Scientist: What surface of the tail fiber assembly protein does this antibody Fv cover? Here are the sequences.

Target: MSTLYAVIENGVVVNTIVYDGEAELDIFDNQQLVSISDTAAVSPGIGWLYSNGEFIAPPEPERQHEELVAEAEQIKQSLIDSSLASIDLIQLKLRAGRKLTPEETTRLNAVLDYVDAVSAVDTDAAPNIDWPEFPAAK

Starting antibody: VH: EVQLVESGAEVKKPGSSVKVSCKASGGTFFIVVISWVRQAPGQGLEWMGRIITFIGNTRYAQKFQGRVTITADESTSTAYMELSSLRSEDTAVYYCARGKGGLRPRGFKYWGQGTTVTVSS VL: QSALTQPASVSGSLGQSVTISCTGTSSDVYDMARVSWYQQHPGKAPNLMIYDSNRASGVSNRFSGSKSGNTASLTISGLQAEDEADYYCSSNIGYFNVVFGGGTKLTVL

Co-folded model of the target and the binder:
């Protein structure tokens, strides 16, 4: 029966393998195999520490300002794109020369105002950004 | 008032997957943060990840990266959390939770009733 | 995952005040920017009490939150029997990450 094993080098998990416990493995002298318990809530992965018979998860990565800004830029662009897509039919009606209902005109202007407000967001202020509220439907 | 109603309890075998639903009512479901938080028996609260509805942006805790998938269906105002490769230690109550509104960090005002997932051979 | 450290238990007598601490590490400056507090009774979902030093809607003014440096505090004045519960702090840096403290059991004597 094959189970998961961690390959340990210098106290660090460098690989995980499925191994039956019997076949001869070609591993280096400075490596150790440790069985990964199938009852563990989490499985050790590459980069984990192994010390005193215990697997130790790495800490969560520190948040970099650049990462926060990049995520904020992605959210900003997604808000703009999705909001404009939500009025695609209204835009098609305008291009076709159709007259909008009062409800459609209100919706169009609310969405355009929202896009303007989102476009003005300064993502360098991440994570402390007060995103504009999406307008209430109908 | 916002209400979150989760799907019923599940009993699963190790190695399988579970998908819990969270149906929202009583407020907007557009551009809100829905988080999933679990609590093993006798243990503390553990944040798993979140989705920003409407735009589909997700973020997962590193512990669950690769095993958890969070989705949302705006047409039914329902969020989903799927956890794969289940082990006995995944036995917990799974909550969906959200803040009062928007993307502002105001804590989780609204919680589902919790879904018990039991993973046993 | 950044650690939020809470005492495992605290106790107080009816009518007294208690304070529960929540301490982050100095390397997690964003984690202590916004702290929330939750009350949880056995078998129930957590209930938001405090977010960023503000009381959540419907929460008694006996509950207050404060923060100094890397430590946030929940203070409960005029202790009542119903306050006996588990209390969790959390950090929330916008929409990015949430981390919970380990929880504190409050016993009312």
């Amino acid at each position: 029966m094959s189970t998961l094993y961690a390959v340990i080098e210098n106290g660090v998990v460098v690989n995980t393998i499925v191994y039956d416990g019997e076949a001869e493995l070609d591993i280096f002298d400075n490596q150790q195999l440790v069985s990964i318990s199938d009852t563990a809530a989490v499985s050790p992965g590459i980069g984990w520490l192994y010390s005193n018979g215990e697997f130790i998860a790495p800490p969560e990565p520190e948040r970099q300002h650049e990462e926060l800004v990049a995520e904020a830029e992605q959210i900003k662009q997604s808000l703009i794109d999705s909001s404009l897509a939500s009025i695609d039919l209204i835009q098609l009606k305008l291009r076709a020369g159709r007259k909008l209902t009062p409800e459609e005109t209100t919706r169009l202007n609310a969405v355009l105002d929202y896009v303007d407000a989102v476009s003005a967001v300064d993502t360098d202020a991440a994570p402390n950004i007060d995103w504009p509220e999406f307008p209430a439907a109908k | 008032e916002v209400q979150l109603v989760e799907s019923g309890a599940e009993v699963k075998k190790p190695g399988s997957s579970v998908k819990v639903s969270c149906k929202a009512s009583g407020g907007t479901f557009f551009i809100v943060v829905i988080s999933w938080v679990r609590q093993a028996p006798g243990q503390g609260l553990e944040w798993m990840g979140r989705i920003i509805t409407f735009i589909g942006n997700t973020r997962y805790a590193q512990k669950f990266q690769g095993r958890v998938t969070i989705t949302a269906d705006e047409s039914t105002s329902t969020a989903y959390m799927e956890l794969s490769s289940l082990r006995s230690e995944d036995t917990a109550v799974y909550y969906c939770a959200r803040g009062k509104g928007g993307l502002r960090p105001r804590g989780f005002k609204y919680w589902g009733q919790g879904t018990t997932v039991t993973v046993s051979s | 995952q950044s650690a939020l450290t809470q005492p495992a238990s605290v106790s107080g007598s009816l009518g007294q005040s208690v304070t529960i601490s929540c301490t982050g590490t100095s390397s997690d400056v964003y984690d202590m920017a916004r702290v929330s507090w939750y009350q949880q009774h056995p078998g129930k979902a957590p209930n938001l009490m405090i977010y960023d030093s503000n009381r959540a809607s419907g929460v008694s003014n006996r509950f207050s939150g404060s923060k100094s440096g890397n430590t946030a505090s929940l203070t409960i004045s005029g202790l009542q029997a119903e306050d006996e519960a588990d209390y969790y702090c959390s950090s929330n840096i916008g929409y990015f990450n949430v981390v919970f403290g380990g929880g504190t059991k409050l016993t009312v004597l």

Colleague: Mainly a helical face bearing E71, I75 and L79, and a loop stretch from P127 to F134. Numbering is sequential along each chain. All structures and binding outcomes here are computed, not measured.

Scientist: With the starting antibody as the reference, how would light-chain D31Y+Y95K change the interaction?

Colleague: D31 has no stable contact, while Y95 rests against target E71, I75 and W131. The pair is predicted to weaken binding greatly. No reliable pose emerges; a charge may suit that partly hydrophobic patch poorly, but either mutation could be responsible.

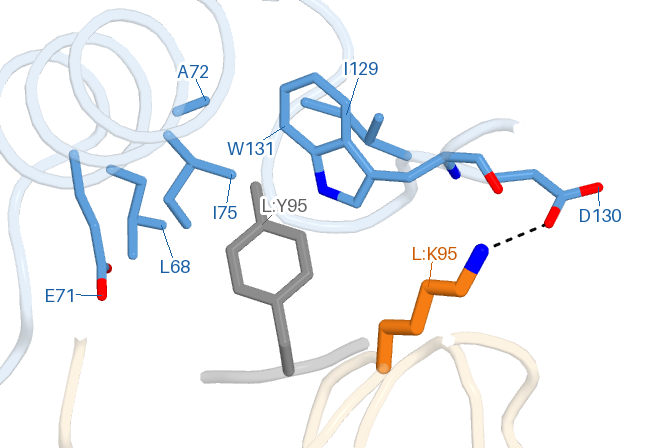
Light-chain Y95K near target E71, I75 and W131, with the old side chain gray, the new orange and target residues blue. Each close-up shows one of several predicted models, with close polar atoms joined by dashes; only those that persist from model to model count as bonds in the text.

Scientist: Does it bind better with heavy-chain G102R + light-chain Y95W?

Colleague: G102 grazes target E133, and the same tyrosine is replaced. No, predicted binding is far worse. Added bulk at either site might interfere, though there is no trustworthy pose to inspect.

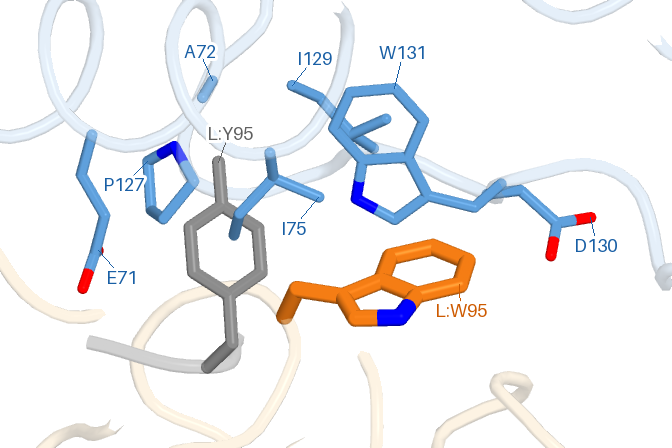
Light-chain Y95W near target E71, I75 and W131.

Scientist: Is heavy-chain R59K + light-chain Y30N beneficial, detrimental or neutral?

Colleague: R59 forms a salt bridge with target E71; Y30 touches target L68 and P127. Neutral, by prediction. The pose shifts and N30 loses contact, but K59 keeps the bridge, presumably because the charge is conserved.

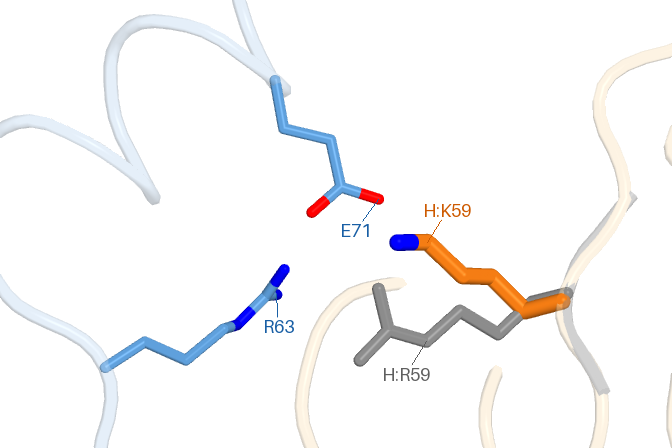
Heavy-chain R59K near target R63 and E71, with the old binder overlaid on the new pose.

Scientist: Tighter or looser after light-chain Y95I?

Colleague: This replaces only the tyrosine against target E71, I75 and W131. Much tighter in the model, making it the reference. I95 meets target E71, A72, I75 and P127, the pose shifts, and heavy-chain G102 and L103 gain backbone hydrogen bonds to target E133. A compact hydrophobic side chain probably lets the antibody settle better.

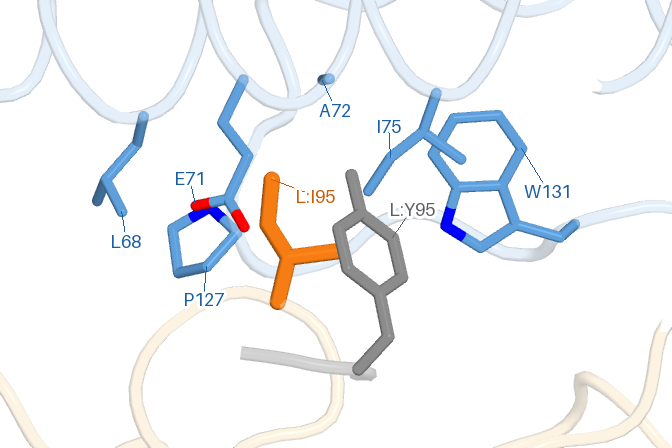
Light-chain Y95I near target A72, I75 and P127, with the old binder overlaid on the new pose.

Scientist: Does heavy-chain F30Y+R104K weaken the interaction?

Colleague: F30 lies against target S82, S86 and F134; R104 now pairs with target E133. No, the predicted interaction is essentially unaffected. Y30 keeps S86 and F134, and K104 bridges to target D130, so similar chemistry apparently suffices.

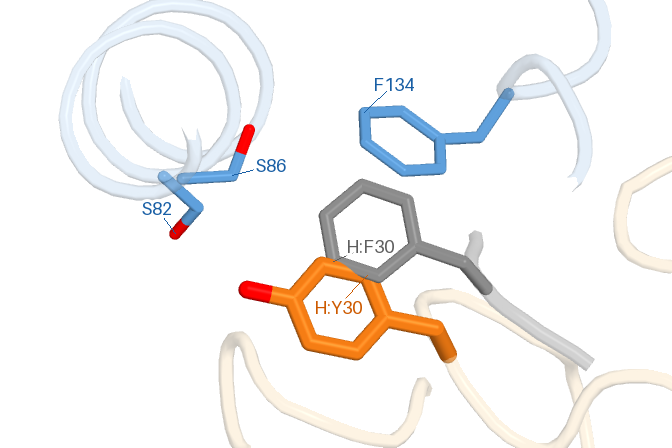
Heavy-chain F30Y near target S82, S86 and F134.

Scientist: What would heavy-chain G101H+L103I do?

Colleague: G101 skims target E133, and L103 contacts target L79 and W131. Modelled binding hardly changes. H101 leans on E133, while I103 loses W131 and heavy-chain R104 loses its bonds to E133. Gains and losses may cancel.

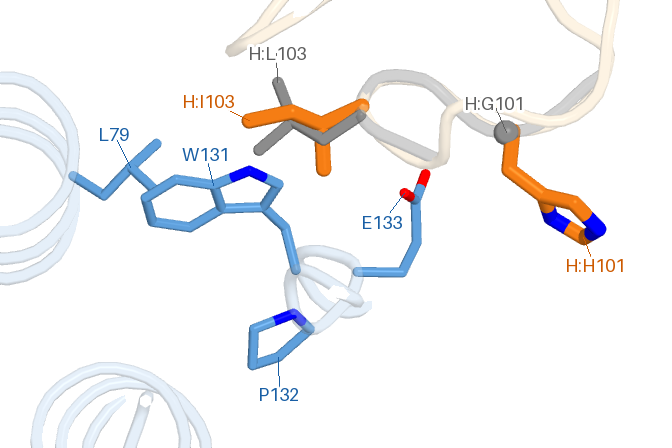
Heavy-chain G101H+L103I near target L79, W131 and E133, with the old binder overlaid on the new pose.

Scientist: Is binding better with heavy-chain R104S + light-chain A33D?

Colleague: R104 holds target E133 by a salt bridge and a backbone hydrogen bond; A33 has no lasting contact. Yes, predicted binding improves, and this becomes the reference. S104 keeps the backbone bond, D33 finds no partner, and heavy-chain R106 gains a salt bridge to target D130. That rearrangement may help, but neither mutation can be credited alone.

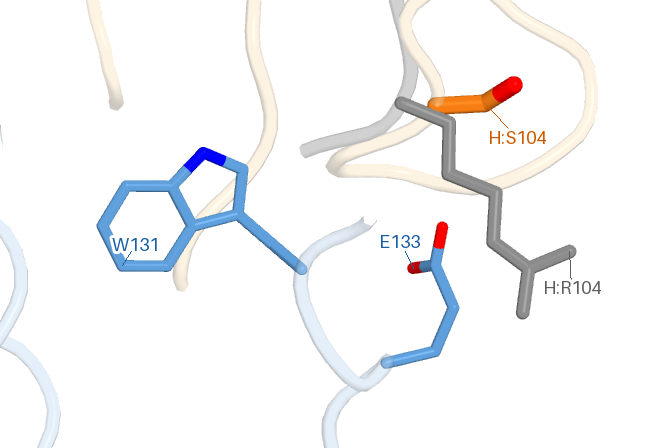
Heavy-chain R104S near target W131 and E133.

Scientist: How would you label heavy-chain I31H + light-chain N97E?

Colleague: I31 touches target L79, and N97 just reaches target R63. Beneficial in the prediction, so both join the reference. H31 keeps L79 and hydrogen-bonds to target S82 and Y114. E97 forms a salt bridge with R63, despite the like charge of target E71 nearby. Either set of polar contacts could explain the gain.

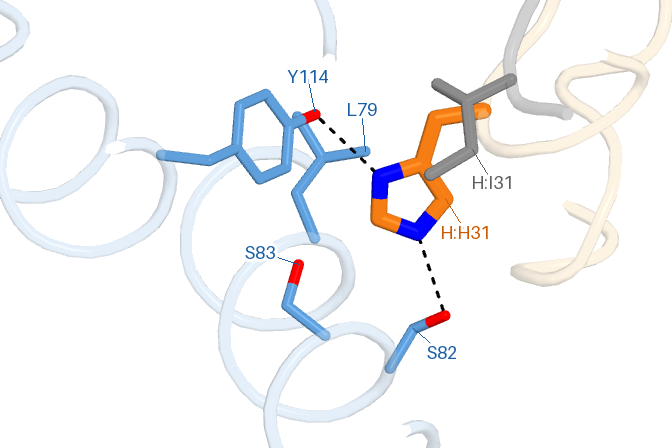
Heavy-chain I31H near target L79, S82 and Y114.

Scientist: Tighter or looser with heavy-chain I55Y?

Colleague: I55 sits against target S78 and L79. Far looser, as computed. Y55 adds a hydrogen bond to S78 and reaches target I75, but heavy-chain I52 and N57 lose their hold on I75. The larger ring probably disrupts its neighbors' packing along the helix.

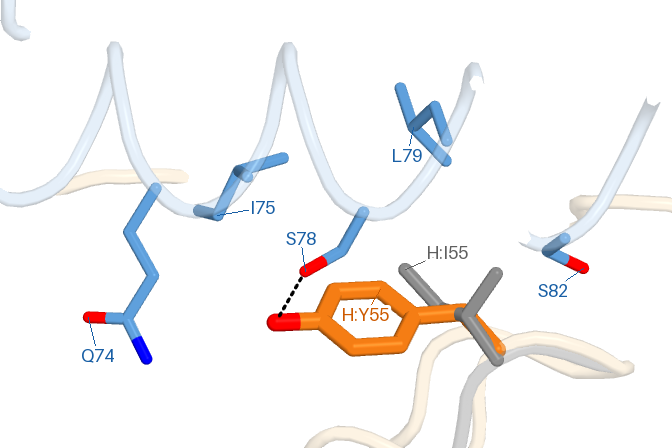
Heavy-chain I55Y near target I75, S78 and L79, with the old binder overlaid on the new pose.

Scientist: Does heavy-chain R106T + light-chain D31F weaken binding?

Colleague: R106 pairs with target D130, and D31 brushes target N128. No, expected binding is about the same. Neither new residue makes steady contact, and the heavy-chain backbone bonds to target E133 disappear, while light-chain Y30 gains one to N128. The contacts don't explain this tolerance.

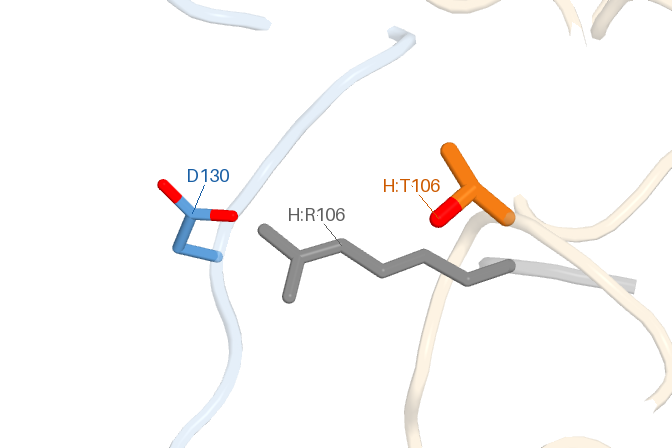
Heavy-chain R106T near target D130.

Scientist: How would light-chain G94L change things?

Colleague: G94 lightly touches target R63, L68 and P127. The model predicts much weaker binding. L94 contacts L68, while neighboring light-chain I95 trades target I75 for E71. Glycine's small size or backbone freedom may be what positions this loop.

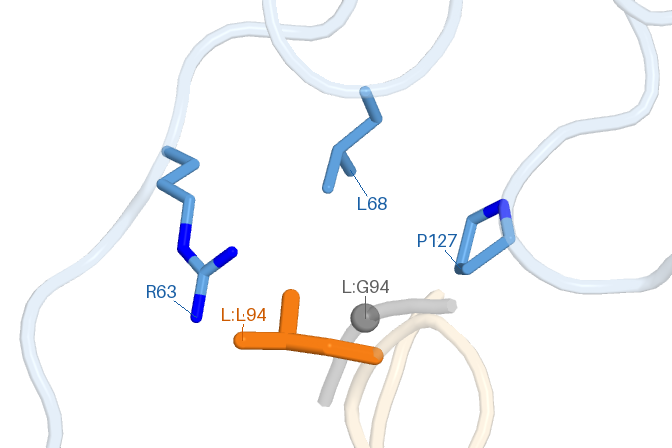
Light-chain G94L near target R63, L68 and P127.

Scientist: Does the light-chain Y30I+F96W mutant bind better?

Colleague: Y30 rests on target P127, and F96 on target W131. No, about the same by prediction. I30 loses contact, while W96 keeps W131 and adds target I75, suggesting room for a larger aromatic ring there.

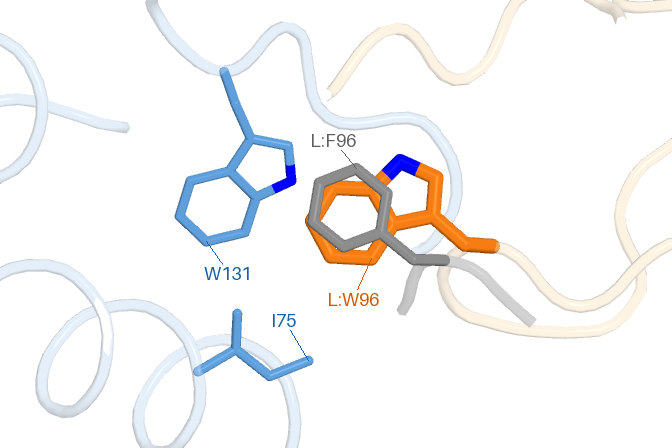
Light-chain F96W near target I75 and W131.

Scientist: Beneficial, detrimental or neutral for heavy-chain R59V + light-chain Y30Q?

Colleague: R59 bridges to target E71 but lies near target R63; Y30 touches target P127. The computed effect is neutral. Neither replacement holds a contact. Losing the attraction to E71 may be offset by relieving repulsion from R63.

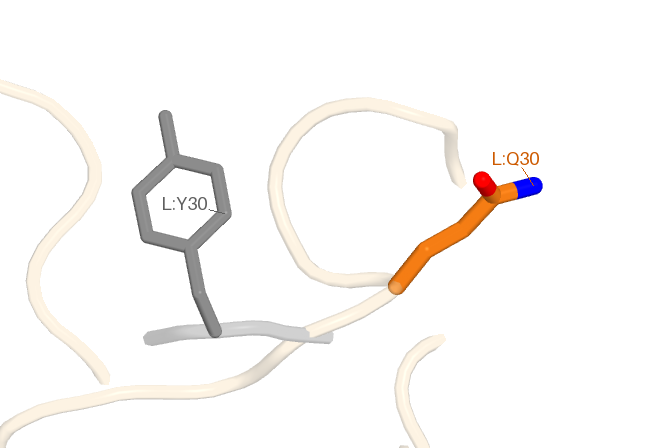
Light-chain Y30Q, with the old binder overlaid on the new pose and no target residue close enough to draw.

Scientist: Tighter or looser after light-chain D31L?

Colleague: D31 only grazes target N128. Neither, really, in the model. L31 makes no consistent contact, so this position seems peripheral.

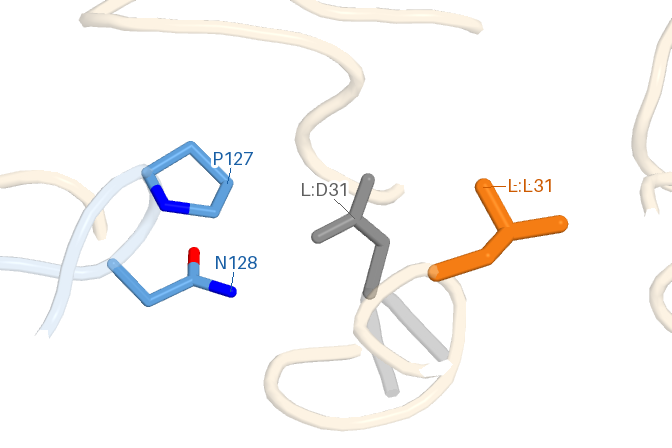
Light-chain D31L near target P127 and N128.

Scientist: Does heavy-chain H31L + light-chain Y30G weaken the interaction?

Colleague: H31 touches target L79 and hydrogen-bonds to S82 and Y114; Y30 meets target P127. No, predicted binding is essentially unchanged. G30 has no stable contact, L31 lies against target L79 and F134, and heavy-chain F30 and F54 regain S82. Packing may substitute for the hydrogen bonds.

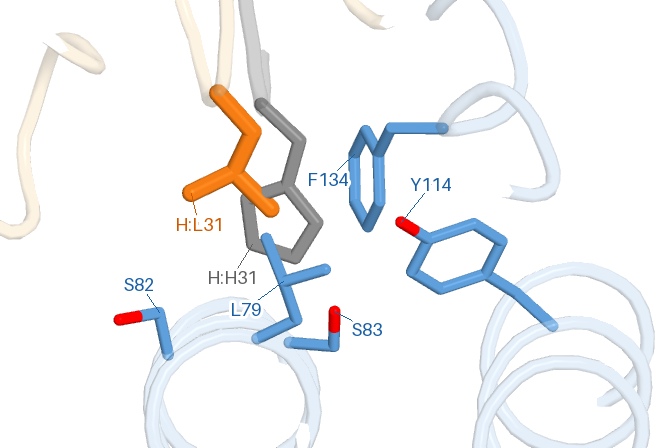
Heavy-chain H31L near target L79, S82, Y114 and F134.

Scientist: Which design ranks best overall?

Colleague: The one with heavy-chain I31H+R104S and light-chain A33D+Y95I+N97E. It has a confidently modelled interface and is predicted to bind far better than the start.

Its sequence: VH: EVQLVESGAEVKKPGSSVKVSCKASGGTFFHVVISWVRQAPGQGLEWMGRIITFIGNTRYAQKFQGRVTITADESTSTAYMELSSLRSEDTAVYYCARGKGGLSPRGFKYWGQGTTVTVSS VL: QSALTQPASVSGSLGQSVTISCTGTSSDVYDMDRVSWYQQHPGKAPNLMIYDSNRASGVSNRFSGSKSGNTASLTISGLQAEDEADYYCSSNIGIFEVVFGGGTKLTVL

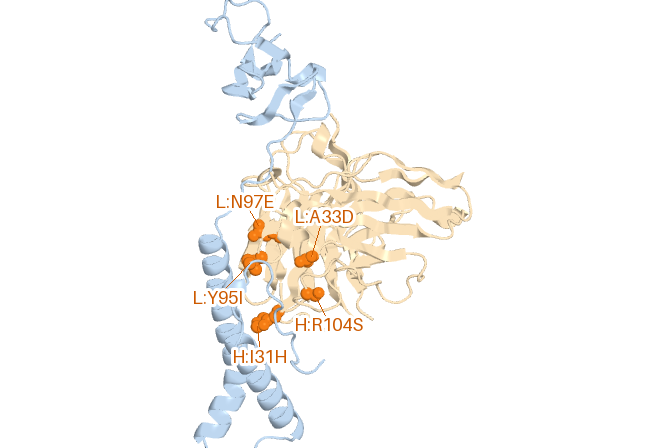
The final complex, with the target pale blue, the binder pale orange and side chains that differ from the start as orange spheres.

Scientist: So what does this target want from a binder?

Colleague: The predictions favor compact hydrophobic side chains against the helix: isoleucine at light-chain 95 on target I75, and at heavy-chain 55 on target S78 and L79, with glycine kept at light-chain 94. Target W131 accepts phenylalanine or tryptophan at light-chain 96, and target L79 accepts histidine or leucine at heavy-chain 31.

Around that core, the favored design pairs light-chain E97 with target R63 and places heavy-chain S104 by target E133, though neither mutation's benefit is isolated. Light-chain 30 and heavy-chain 59 tolerate varied replacements. The predictions argue against tyrosine at heavy-chain 55, leucine at light-chain 94 and, less certainly because they come with other mutations, lysine or tryptophan at light-chain 95.